A nanobody series against the IRS-2 PTB domain

One arginine stands out on this face of the IRS-type PTB domain of human insulin receptor substrate 2. It sits on a strand, and the starting nanobody surrounds it with two aromatic rings and two aspartates. All structures and binding changes described here are computed predictions, not measurements.

Target sequence: YREVWQVNLKPKGLGQSKNLTGVYRLCLSARTIGFVKLNCEQPSVTLQLMNIRRCGHSDSFFFIEVGRSAVTGPGELWMQADDSVVAQNIHETILEAMKALKELF

Starting nanobody: EVQLLESGGGEVQPGGSLRLSCAASGFTFSKYYMSWYRQAPGKQREWVSIIFDDGDSRYAESVKGRFTISRDNAKNTLYLQMSSLRAEDTAVYYCARDDPSVNLKTDIGTPAYWGQGTLVTVKP

Numbering runs sequentially along each chain, not by an antibody scheme. The arginine is target Arg53, met by binder Tyr33 in CDR1 and Phe52, Asp54 and Asp56 in CDR2. CDR3 pairs with the target backbone around Cys55 and reaches a neighbouring helix. Each mutant is built on and compared with the incumbent, the best design so far.

The mutant p.Lys31Leu/p.Pro100Asn is predicted to strengthen binding and becomes the incumbent. In CDR3, Asn100 keeps proline's contacts with target Cys55 and Met98, adding hydrogen bonds to target Lys102 and the backbone of Ile52 and Arg53. Binder Leu31 still rests against target Phe105 but loses lysine's hydrogen bond there. The added polar contacts may explain the gain, though neither mutation is tested alone.

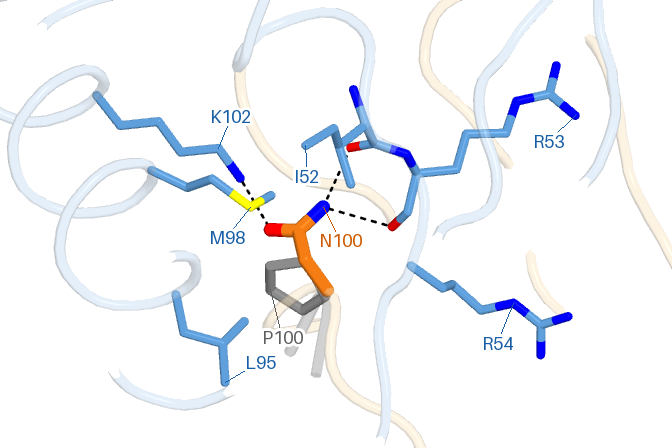
The p.Pro100Asn site, old side chain gray and new orange, with target Ile52, Arg53, Met98 and Lys102 in blue. In every panel, a dashed line is a polar contact in that particular model; some don't hold up in repeat predictions, and the text doesn't count them.

The p.Arg58Trp/p.Asp99Gly/p.Leu104Lys mutant is a far weaker predicted binder than the incumbent. It has no reliable pose, so only the old contacts can be read. Binder Arg58 forms a salt bridge with target Glu65, Asp99 only grazes the target, and Leu104 lies against target Phe63 and Trp78. Losing the bridge and placing a charge on that aromatic patch could both hurt.

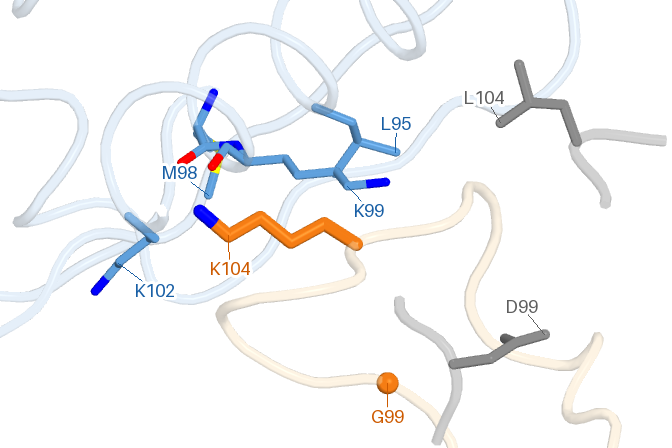
The p.Leu104Lys/p.Asp99Gly sites, old binder laid onto the new pose, with target Leu95, Met98, Lys99 and Lys102.

Against this target, p.Ser101Phe/p.Lys105Ser is modelled as a much worse binder, with no dependable placement. Binder Ser101 hydrogen-bonds to target His91 beside Leu95, whereas binder Lys105 hardly reaches the target. A phenyl ring cannot make that bond and may crowd the helix.

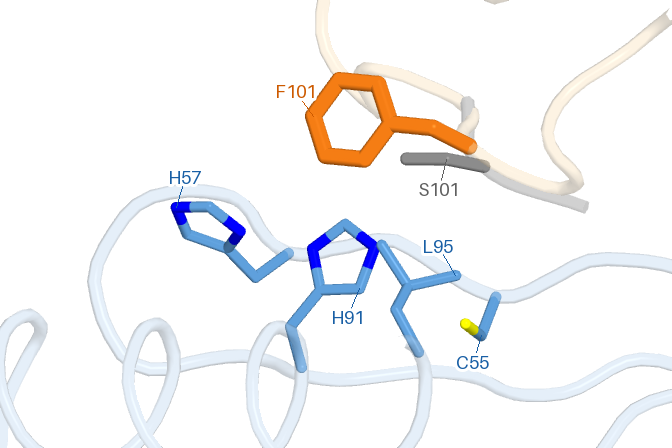
The p.Ser101Phe site with target Cys55, His57, His91 and Leu95.

With p.Tyr32Asp/p.Asp54Gln/p.Val102Tyr applied, expected binding is sharply reduced, and the pose is uncertain. In the incumbent, Tyr32 leans on target Lys102, Asp54 pairs with target Arg53 and Arg68, and Val102 meets target Cys55 and Phe63. Neutralising an acid between two arginines is plausibly costly, but the three effects cannot be separated here.

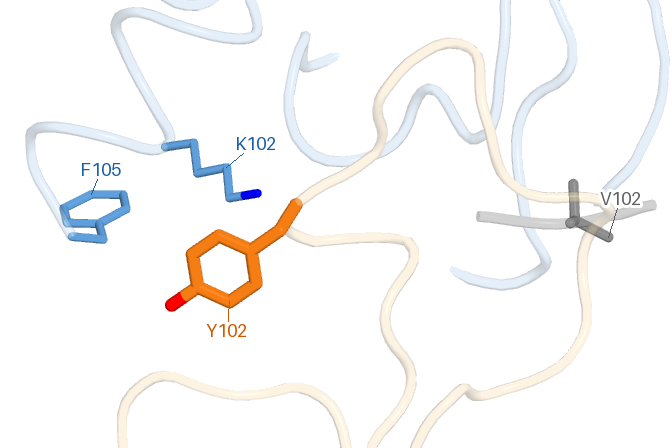
The p.Val102Tyr site, old binder laid onto the new pose, with target Lys102 and Phe105.

For p.Tyr32Glu/p.Phe52Asp/p.Asp54Tyr, predicted binding deteriorates greatly, again without a trustworthy pose. The binder gives up Tyr32 and Asp54 as before, plus the Phe52 ring lying against target Arg53. New acids do not compensate, which suggests that this basic surface needs charge in particular places.

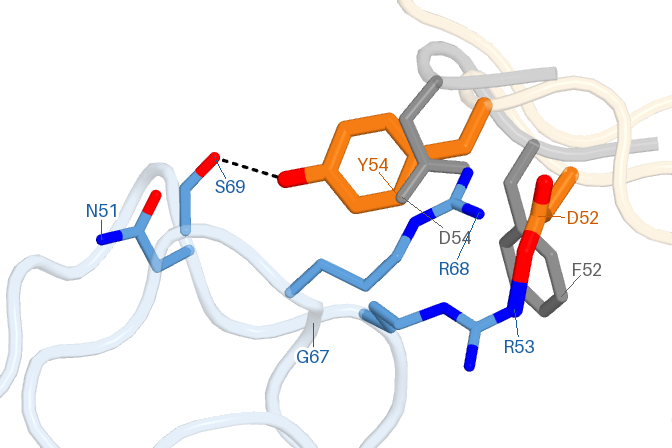
The p.Asp54Tyr/p.Phe52Asp sites with target Asn51, Arg53 and Arg68.

In silico, p.Leu31Phe/p.Tyr33His/p.Arg58Lys looks like an upgrade, and all three mutations carry forward. Where leucine touches only target Phe105, binder Phe31 also reaches target Met50 and Lys102, with a backbone hydrogen bond to the latter. Binder His33 adds a hydrogen bond to the target Arg53 backbone, and Lys58 preserves the bridge to target Glu65. Broader packing and the extra bonds may share the credit.

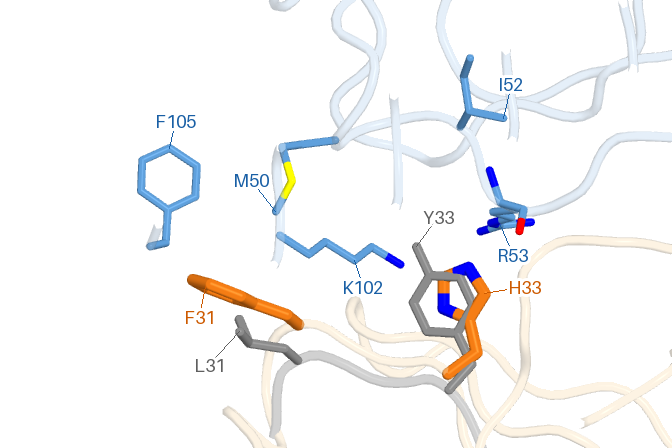
The p.Leu31Phe/p.Tyr33His sites with target Met50, Arg53, Lys102 and Phe105.

The mutant p.Asp56Ser/p.Asp98Phe is predicted to weaken binding severely, and no convincing complex emerges. Binder Asp56 bridges target Arg53 and Arg68, a charge pairing that serine cannot supply. Binder Asp98 makes little contact, though a bulky ring there might disturb CDR3.

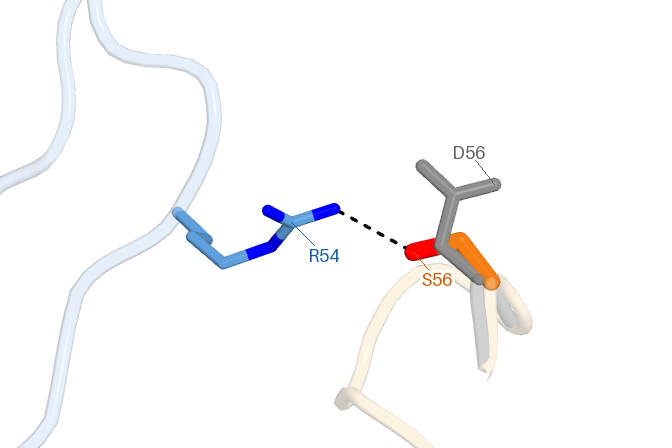
The p.Asp56Ser site, old binder laid onto the new pose, with target Arg54.

The p.Asn100Ala/p.Ser101Val/p.Thr110Ser mutant is computed to be a weaker binder than the incumbent. Binder Ala100 retains only the backbone bond to target Cys55, losing Arg53, Met98 and Lys102. Binder Val101 still touches target Leu95 but cannot hydrogen-bond to His91. Binder position 110 has no steady contact either way, so the losses at 100 and 101 are the likelier cause.

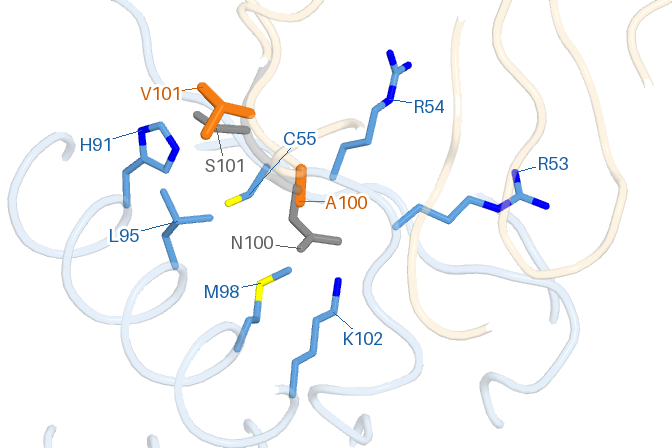
The p.Asn100Ala/p.Ser101Val sites with target Cys55, His91, Leu95, Met98 and Lys102.

Against this target, p.Leu104Ser is modelled as a worse binder. Binder Leu104 covers target Gly56, His57, Ser58, Phe63 and Trp78, while serine merely brushes His57 and Phe63. A new salt bridge from binder Lys105 to target Glu76 does not make up the difference. This single mutation suggests that the aromatic patch needs nonpolar bulk.

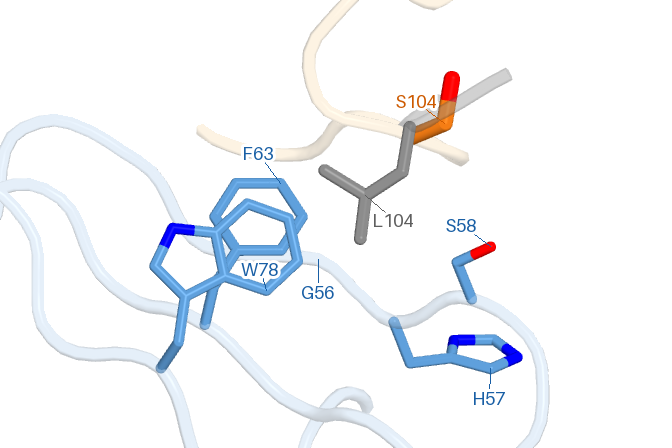
The p.Leu104Ser site with target Gly56, His57, Ser58, Phe63 and Trp78.

With p.Asn100Asp applied, expected binding is enhanced, giving a new incumbent. The hydrogen bond to target Lys102 becomes a salt bridge, and contacts with target Cys55 and Met98 persist. Binder Asp107 also gains a backbone hydrogen bond to target Arg54. These gains apparently outweigh the lost bond to the target Arg53 backbone.

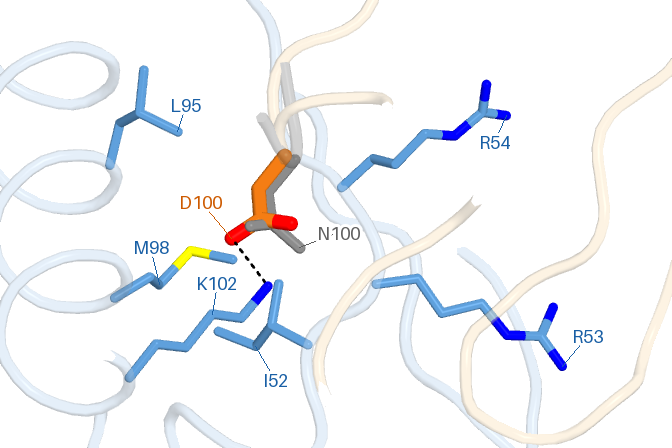
The p.Asn100Asp site with target Arg53, Arg54, Met98 and Lys102.

For p.Phe31Tyr/p.Lys105Gln, predicted binding is about unchanged, so the incumbent stays. Binder Tyr31 keeps hold of target Lys102 and trades target Phe105 for Met50, while binder position 105 loses only a glancing contact. Either ring seems acceptable at 31.

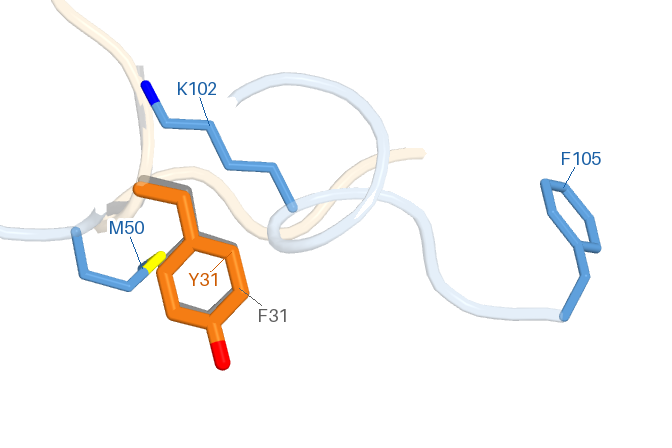
The p.Phe31Tyr site with target Met50, Lys102 and Phe105.

In silico, p.Val102Tyr/p.Leu104Ile looks like a wash and is not kept. Binder Tyr102 preserves the backbone pairing with target Cys55 and adds a hydrogen bond to target Glu76. Binder Ile104 holds target Phe63 and Trp78 but releases Gly56 through Ser58, so gain and loss may cancel. Tyrosine's tolerance here points toward binder positions 32 and 54 as the trouble in the earlier triple mutant containing it.

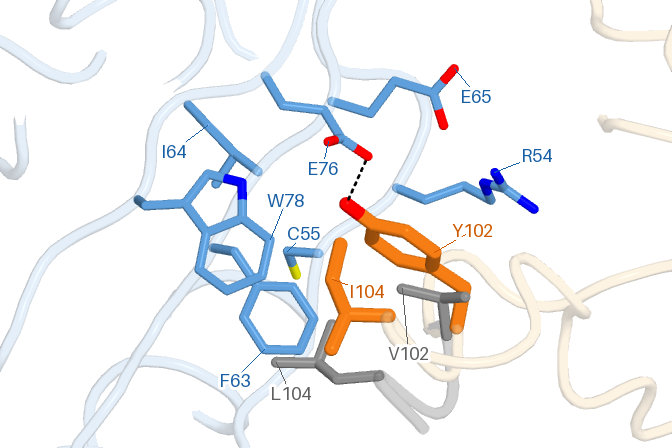
The p.Val102Tyr/p.Leu104Ile sites with target Cys55, Phe63, Glu76 and Trp78.

The mutant p.Phe31Asp/p.Asp100Met is predicted to weaken binding. Binder Asp31 keeps its backbone bond but loses the ring's packing against target Lys102 and Phe105. Binder Met100 spreads across target Arg54, Met98, Lys99 and Lys102 at the expense of aspartate's salt bridge. That wider contact and new salt bridges elsewhere appear insufficient to repay the losses.

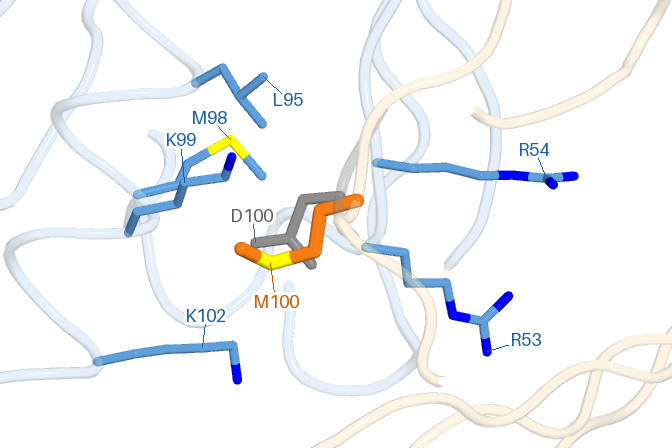
The p.Asp100Met site with target Arg54, Met98, Lys99 and Lys102.

The p.His33Asn/p.Lys58Arg/p.Asp100Asn mutant is a stronger predicted binder and replaces the incumbent. Binder Asn33 keeps the hydrogen bond to the target Arg53 backbone without histidine's packing, and Arg58 retains the bridge to target Glu65. Binder Asn100 regains its own bond to that backbone and returns to a hydrogen bond with target Lys102. The contacts do not readily explain the gain. Since aspartate wins at 100 as a single mutation, either the preference depends on its neighbours or the other two mutations outweigh the reversion.

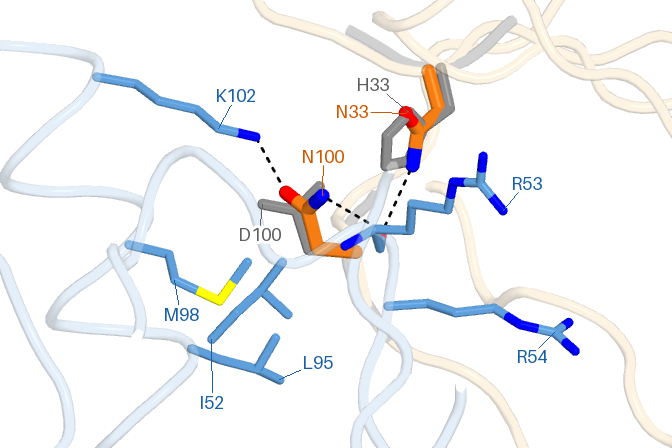
The p.Asp100Asn/p.His33Asn sites with target Ile52, Arg53, Met98 and Lys102.

Against this target, p.Arg58Tyr/p.Ser101Leu/p.Lys105Val is modelled as a far worse binder and cannot be placed reliably. It removes both the positive charge facing target Glu65 and the small hydroxyl facing target His91. Either loss could matter, while binder Lys105 has little contact to lose.

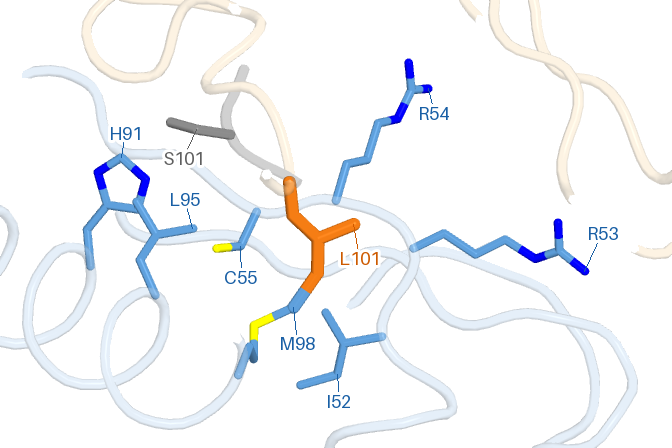
The p.Ser101Leu site with target Cys55, His91, Leu95 and Met98.

The best design overall is the incumbent produced by p.His33Asn/p.Lys58Arg/p.Asp100Asn. Its net difference from the start is p.Lys31Phe/p.Tyr33Asn/p.Pro100Asn, and it is predicted to bind far better than the start, with a confidently modelled interface.

Final sequence: EVQLLESGGGEVQPGGSLRLSCAASGFTFSFYNMSWYRQAPGKQREWVSIIFDDGDSRYAESVKGRFTISRDNAKNTLYLQMSSLRAEDTAVYYCARDDNSVNLKTDIGTPAYWGQGTLVTVKP

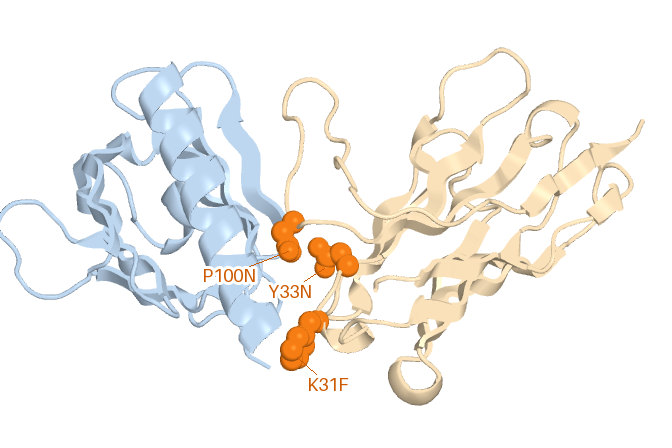
The whole final complex, target pale blue and binder pale orange, with side chains that differ from the start as orange spheres.

The predictions favor a binder that meets target Arg53 and Arg68 with aspartates at 54 and 56, keeps a ring at 52, and offers target Glu65 an arginine or lysine from 58. In CDR1 they favor aromatics at 31 and 32, and a side chain at 33 that hydrogen-bonds to the target backbone. CDR3 does best paired with target Cys55, with asparagine or aspartate at 100 facing target Lys102, serine at 101 facing target His91, and an aliphatic residue at 104 over target Phe63 and Trp78.

They disfavor acids at binder positions 31 and 32, removal of the CDR2 aspartates at 54 or 56, aromatics at 58, nonpolar replacements at 100 or 101, and polar ones at 104. Only positions 100 and 104 are tested by single mutations, so the other preferences remain inferences from combined changes.